Q: The target is a helix-turn-helix domain-containing protein from Acinetobacter: MNAKNRLNTPVLTIEHLKNVIESGNENAYATAMQLVEKPLLEITLTHTRGNQTKAAEILGLNRGTLRTKLKAHGMIVSEK

The starting minibinder is: SEEEEEEEEVSATDAEAVLKVLLTIAEAVAEELDEETTKKVMEAFEEAIKKVKKKRLLRPLRYLYRMFKRFYEALAND

Predicted structure:
Amino acid sequence: MNAKNRLNTPVLTIEHLKNVIESGNENAYATAMQLVEKPLLEITLTHTRGNQTKAAEILGLNRGTLRTKLKAHGMIVSEK
Amino acid sequence: SEEEEEEEEVSATDAEAVLKVLLTIAEAVAEELDEETTKKVMEAFEEAIKKVKKKRLLRPLRYLYRMFKRFYEALAND
Repeated sequence: MNAKNRLNTPVLTIEHLKNVIESGNENAYATAMQLVEKPLLEITLTHTRGNQTKAAEILGLNRGTLRTKLKAHGMIVSEK
Repeated sequence: SEEEEEEEEVSATDAEAVLKVLLTIAEAVAEELDEETTKKVMEAFEEAIKKVKKKRLLRPLRYLYRMFKRFYEALAND
């Protein structure tokens, strides 16, 4: 094991951001801004040790909104 | 002139301001969002919010800023 992360999740990178906004239209920029939302959600959940209620409280979201965002970013599984 | 049309093109000023925020966030994430790096992110948001004119960009910018600010306050509180 030579890398600390096997990088099974997409990592926010400068190149990825530039690729998203290369079209130059305002929708591309809005999309790119959503990409940066994921790492904030990740670190907030890490900070609360997975407590979604506390994470939502920290971010000023209700729990339903947080859960919807987590599903949209693939951070929680909704198999069933 | 009149190129500023608001249809689908982002002005160079707006593009530069938004890109700077996004790159600052990427850098902060790479160093782990702690109190110091989150503060840098908030400062970048504040600067961009002053410069960006397109409302379609400004609204999500303010929304993200609010969440990062709350996260920063949670870190700074304890």

Where do they meet?

A: Binder helix 1 lies against target Ile14, Leu17, Tyr29, Met33 and Val36. Helix 3 shares target Met33 and continues over Leu40, Ile43 and Leu59, so the site is largely hydrophobic. All structures and binding changes here are computed predictions, not observations.

Q: Each trial mutates the baseline, the best binder so far. Would you expect arginine 56 to histidine, methionine 67 to leucine and arginine 70 to leucine to destabilise the complex?

A: Yes, it is likely destabilised. In helix 3, His56 loses target Glu26, and Leu67 trades target Glu37 for Leu40. Leu70 cannot make arginine's hydrogen bonds to the target backbone at Glu57 and Ile58.

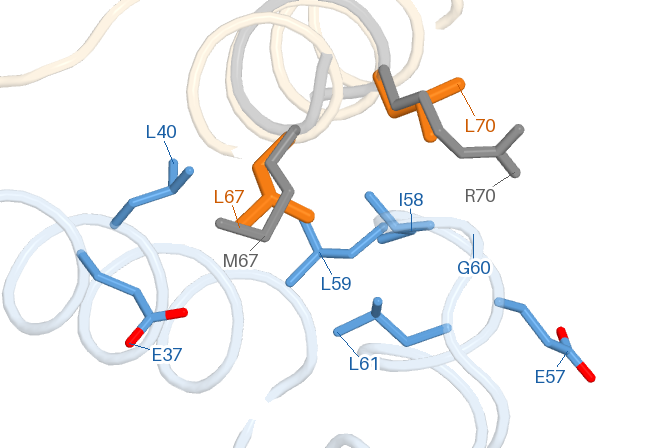
Methionine 67 and arginine 70 to leucine, with old side chains gray, new ones orange, and target residues including Leu40 and Glu57 blue. In every panel, a dashed line is a polar contact in that particular model; the text goes by what most predictions agree on, which may be fewer bonds.

Q: How would isoleucine 25 to threonine, leucine 64 to alanine and arginine 70 to histidine change the interaction?

A: It is predicted to weaken greatly. Thr25 keeps target Val36, but His70 loses the backbone bonds. Leu64, in helix 3, rests against target Met33 and Glu37, whereas alanine only grazes Met33, probably leaving a gap.

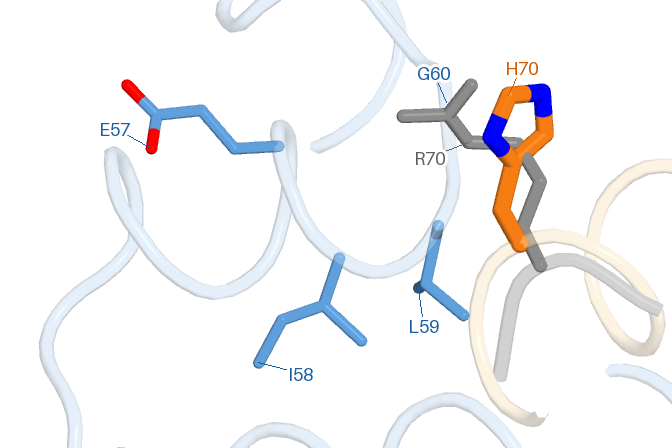
Arginine 70 to histidine, beside target Glu57 through Gly60.

Q: Before I order glutamate 8 to lysine, leucine 64 to aspartate and leucine 75 to asparagine, do they hurt binding?

A: Yes, predicted binding suffers badly, and no reliable arrangement emerges. Glu8 and Leu75 hardly touch the target, so I suspect Asp64, which would put negative charge beside target Met33 and Glu37.

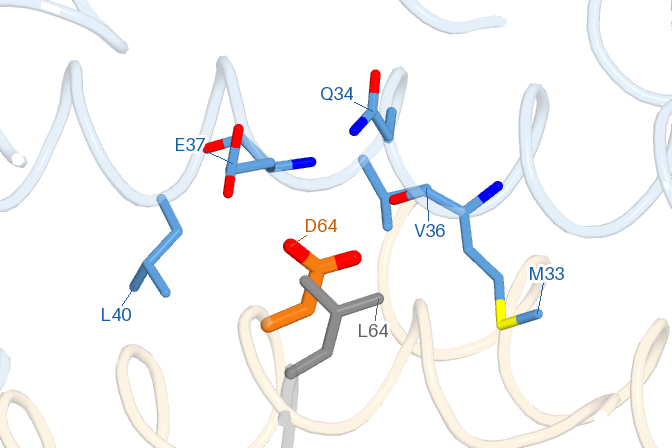
Leucine 64 to aspartate, overlaid on the earlier pose near target Met33 and Glu37.

Q: Gain, loss or no change from isoleucine 25 to valine, leucine 33 to threonine and leucine 64 to isoleucine?

A: A predicted loss. Val25 keeps target Val36, but the loop's Thr33 lets go of target Ile43, and Ile64 holds only target Met33. Side-chain reach and shape may matter alongside hydrophobicity.

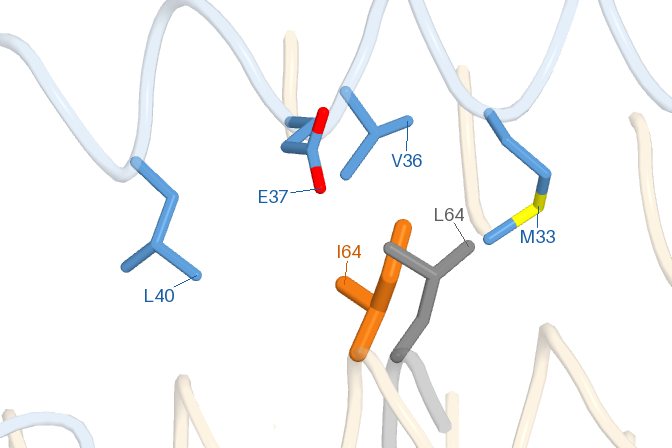
Leucine 64 to isoleucine, near target Met33 and Glu37.

Q: Would glutamate 9 to isoleucine, leucine 57 to arginine and arginine 70 to leucine destabilise the complex?

A: Yes, that is the prediction. Ile9 makes no lasting contact. Arg57 gains a salt bridge to target Glu26 but leaves Met33, while Leu70 again forfeits the backbone bonds. The new charge pair apparently cannot compensate.

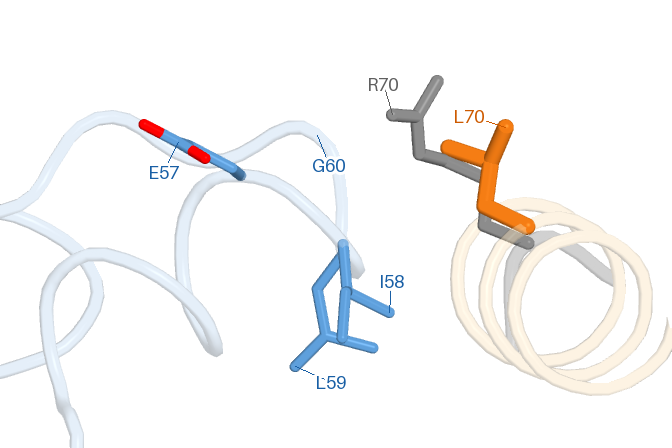
Arginine 70 to leucine, beside target Glu57 through Gly60.

Q: What would alanine 15 to leucine, leucine 22 to tryptophan and leucine 23 to phenylalanine do to the interaction?

A: They would weaken it sharply, as modelled. In helix 1, Leu22 nests among target Leu17, Ala32, Met33 and Val36; tryptophan instead meets Leu35 and Val36. The binder shifts, taking Leu15 off target Tyr29, though Phe23 keeps target Ile14. The combined bulk probably doesn't fit.

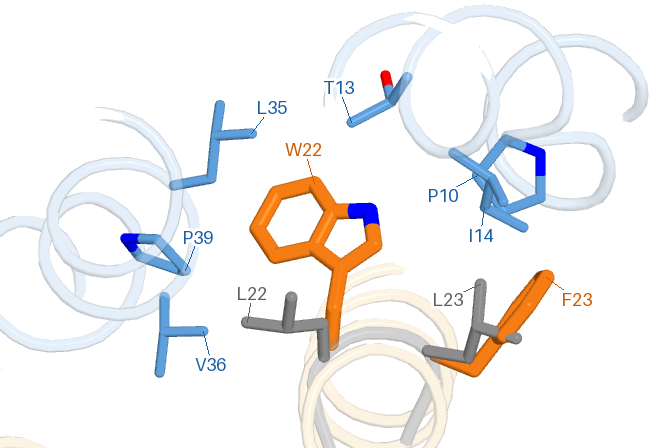
Leucine 22 to tryptophan and leucine 23 to phenylalanine near target Ile14, Leu35 and Val36, with the old binder overlaid on the new pose.

Q: If I order alanine 26 to valine, valine 29 to tyrosine and lysine 54 to arginine, does binding suffer?

A: No, predicted binding improves, and this becomes the baseline. In helix 1, Val26 extends from target Leu12 to Thr13 and Ile14. Binder Tyr29 keeps target Pro39, adds Val36 and Ile43, and hydrogen-bonds to the backbone at Val36 and Leu40. The loop's Arg54 forms a salt bridge with target Glu26. Any of the three could contribute.

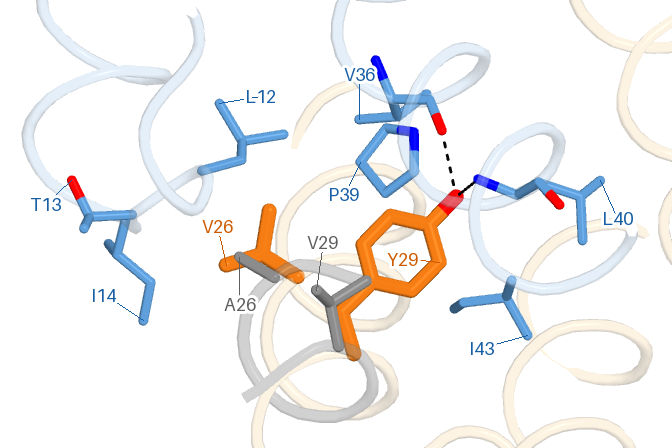
Valine 29 to tyrosine and alanine 26 to valine, near target Leu12, Ile14, Val36 and Pro39.

Q: Gain, loss or no change from glutamate 8 to lysine, valine 18 to threonine and leucine 64 to glutamine?

A: A large predicted loss. Lys8 drops a backbone hydrogen bond to target Glu26, while Thr18 retains target Tyr29. Gln64 hydrogen-bonds to target Glu37, but its polar amide may suit neighbouring Met33 poorly.

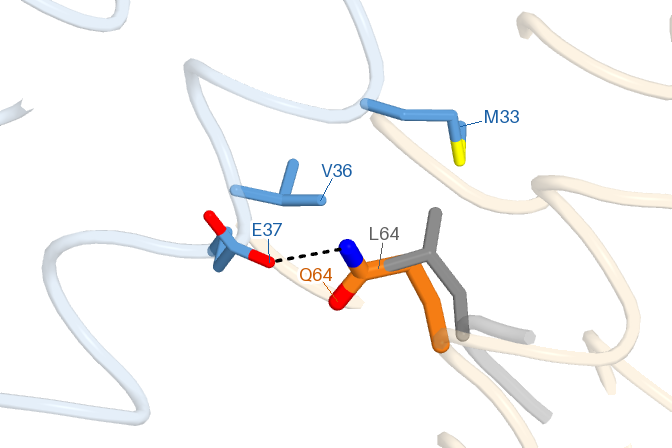
Leucine 64 to glutamine, near target Met33, Val36 and Glu37.

Q: Would you expect alanine 15 to phenylalanine, methionine 67 to valine and phenylalanine 71 to leucine to destabilise the complex?

A: Yes, likely severely. The binder cannot be placed with confidence, so explanations are tentative. Met67 and Phe71 both cover target Leu40, with Phe71 also reaching target Ile43 and Thr44. Smaller replacements may leave that patch underfilled.

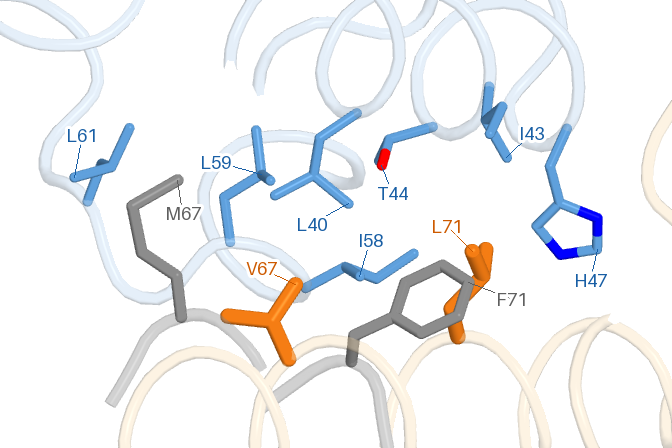
Phenylalanine 71 to leucine and methionine 67 to valine, near target Leu40, Ile43 and Thr44.

Q: How would leucine 57 to lysine, leucine 64 to tyrosine and arginine 70 to tryptophan change the interaction?

A: It is expected to weaken greatly, with no dependable pose to inspect. Tyr64 may crowd target Met33, and Trp70 probably sacrifices the bond to target Glu57.

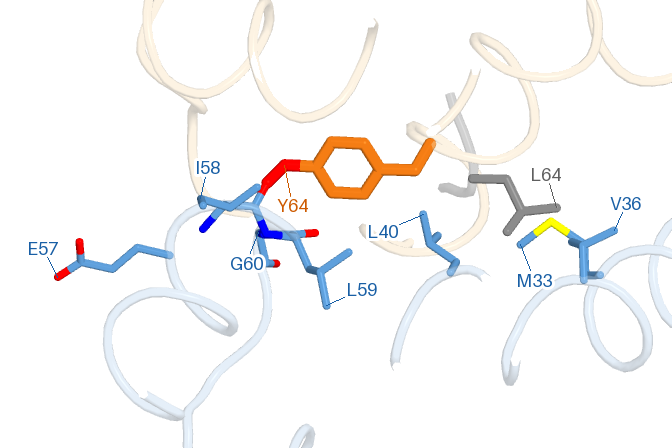
Leucine 64 to tyrosine, with target Met33, Val36 and Leu40.

Q: Before leucine 22 to glutamate, arginine 54 to asparagine and arginine 70 to aspartate go on the order sheet, do they hurt?

A: Yes, predicted binding falls steeply. The pose moves, and Glu22 leaves target Leu17, Ala32 and Met33, plausibly because burying charge is costly. Asn54 loses the salt bridge, and Asp70 the backbone bond.

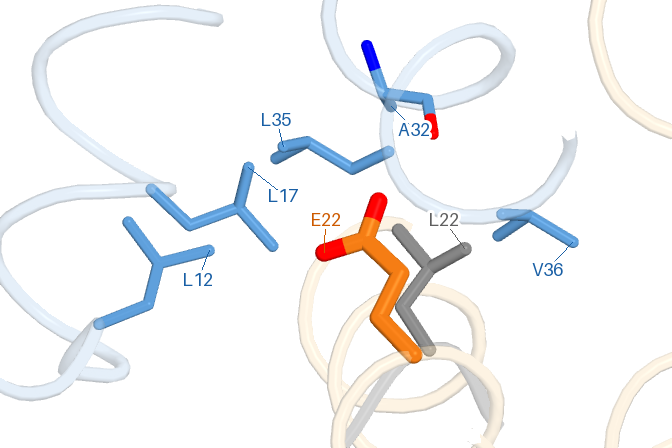
Leucine 22 to glutamate near target Leu17, Ala32 and Val36, with the old binder overlaid on the new pose.

Q: Gain, loss or no change from glutamate 6 to aspartate, glutamate 9 to glutamine and arginine 56 to tyrosine?

A: A computed loss. Binder positions 6 and 9 give up only glancing contacts, and Tyr56 still meets target Glu26. Binder Val10 detaches from that target loop, but the contacts offer no clear cause.

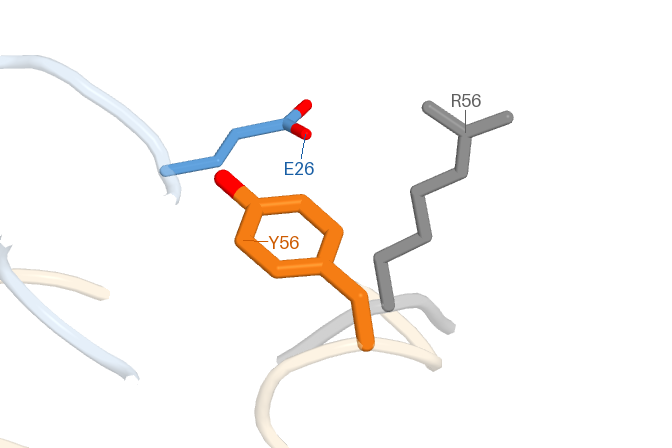
Arginine 56 to tyrosine, beside target Glu26.

Q: Would glutamate 6 to arginine, glutamate 7 to glutamine and phenylalanine 68 to leucine destabilise the complex?

A: Yes, markedly, in the prediction. Arg6 finds no steady partner, and Gln7 loses a hydrogen bond to target Asn27. In helix 3, Leu68 scarcely reaches target Leu40, which phenylalanine covers.

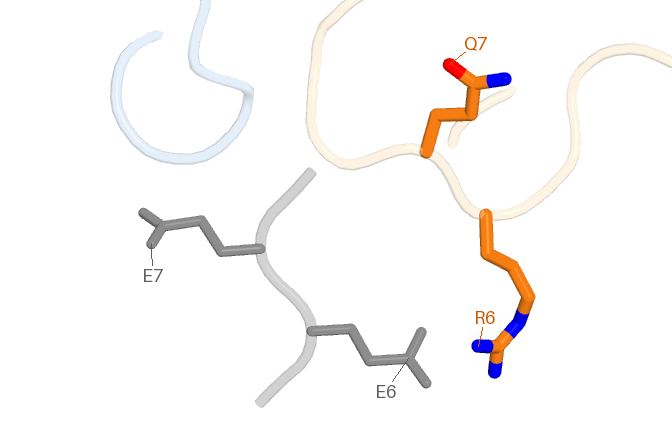
Glutamate 7 to glutamine and glutamate 6 to arginine, with the old binder overlaid on the new pose.

Q: How would glutamate 5 to valine, leucine 61 to methionine and methionine 67 to tyrosine affect the interaction?

A: They are predicted to weaken it. Binder positions 5 and 61 make little or no contact either way. Tyr67 adds target Leu59 and Leu61, but contacts elsewhere with target Ile14, Glu37 and Lys69 lapse, perhaps to accommodate the rigid ring.

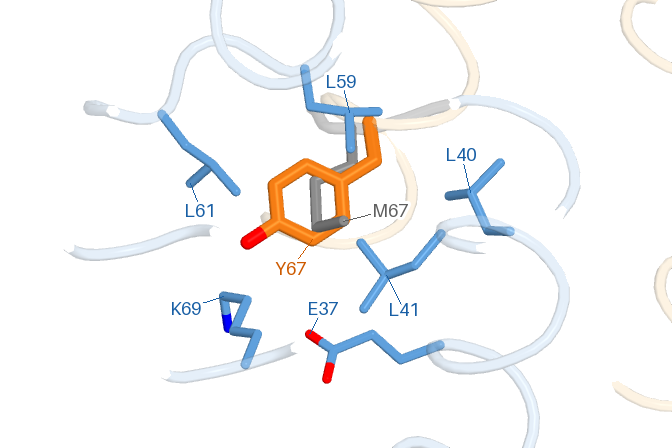
Methionine 67 to tyrosine, near target Leu40, Leu59 and Leu61.

Q: Before I order glutamate 7 to tyrosine, leucine 61 to alanine and leucine 64 to asparagine, do they hurt binding?

A: Yes, modelled binding suffers heavily, and the binder's placement is uncertain. Ala61 and Asn64 would remove hydrophobic surface near target Met33, and Tyr7 may lose the bond to target Asn27.

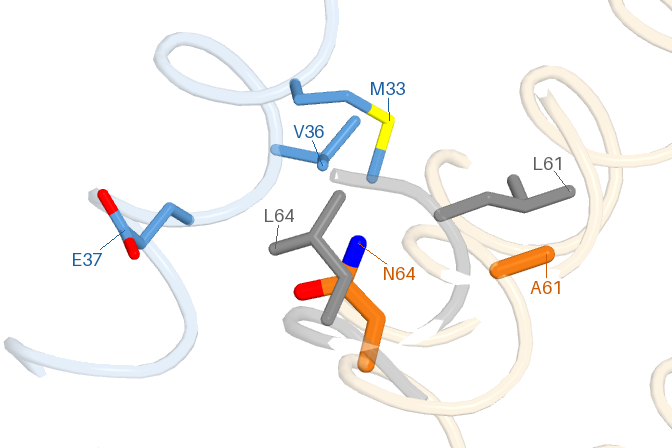
Leucine 64 to asparagine and leucine 61 to alanine, near target Met33, Val36 and Glu37.

Q: Gain, loss or no change from leucine 57 to valine, leucine 61 to phenylalanine and phenylalanine 68 to tyrosine?

A: A large predicted loss, which the contacts don't readily explain. Val57 and Phe61 sit more fully against target Tyr29 and Met33 respectively, and Tyr68 keeps target Leu40. Burying its hydroxyl might carry a cost.

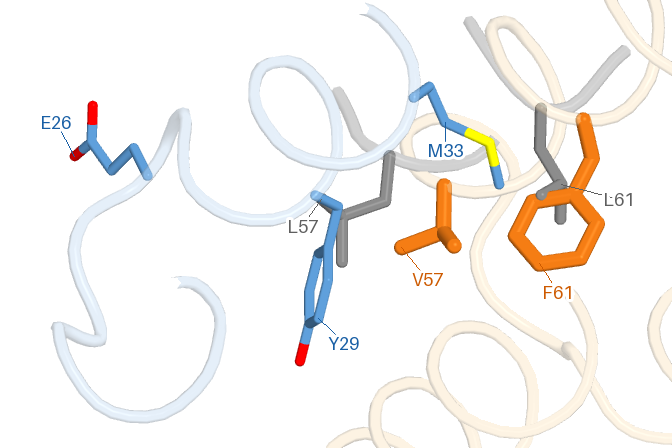
Leucine 57 to valine and leucine 61 to phenylalanine, near target Glu26, Tyr29 and Met33.

Q: Would you expect alanine 15 to arginine, tyrosine 63 to aspartate and aspartate 78 to glutamine to destabilise the complex?

A: No, it is likely stabilised, making this the baseline. Arg15, in helix 1, lies against target Tyr29, which alanine only brushes; arginine often pairs well with aromatic rings. Gln78 grazes target His47, while Asp63 gives up a hydrogen bond to target Lys69. Binder Val10 loses its loop contacts here too, suggesting they are dispensable. No single mutation can take the credit.

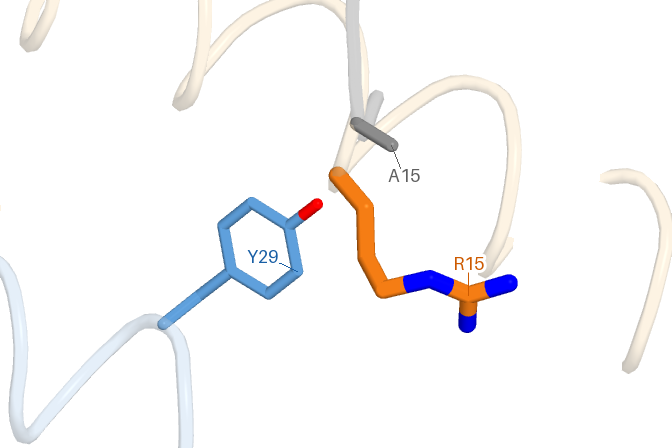
Alanine 15 to arginine, beside target Tyr29.

Q: Which design is best overall?

A: That one, predicted to bind far better than the start, with a confidently modelled interface. It carries Arg15, Val26, Tyr29, Arg54, Asp63 and Gln78: SEEEEEEEEVSATDREAVLKVLLTIVEAYAEELDEETTKKVMEAFEEAIKKVKRKRLLRPLRDLYRMFKRFYEALANQ

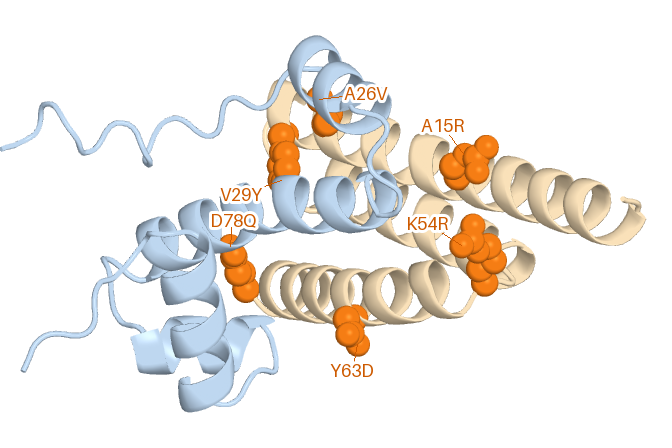
The final complex, with the target pale blue, the binder pale orange and mutated side chains as orange spheres.

Q: What does this target want from a binder?

A: Every trial combines mutations, so individual preferences are inferred. The predictions favour leucines at binder positions 22 and 64 around target Met33, with flexible Met67 and aromatic Phe68 and Phe71 over target Leu40. They also favour fuller packing from binder Val26 and Tyr29, hydrogen bonds from that tyrosine and Arg70 to the target backbone, and arginines at 15 and possibly 54 along the rim.

They argue against charge or extra bulk at binder position 22, replacing Arg70, or altering those phenylalanines. Above all, they favour keeping Leu64: every design with a smaller, polar, charged, aromatic or differently branched residue there fares worse.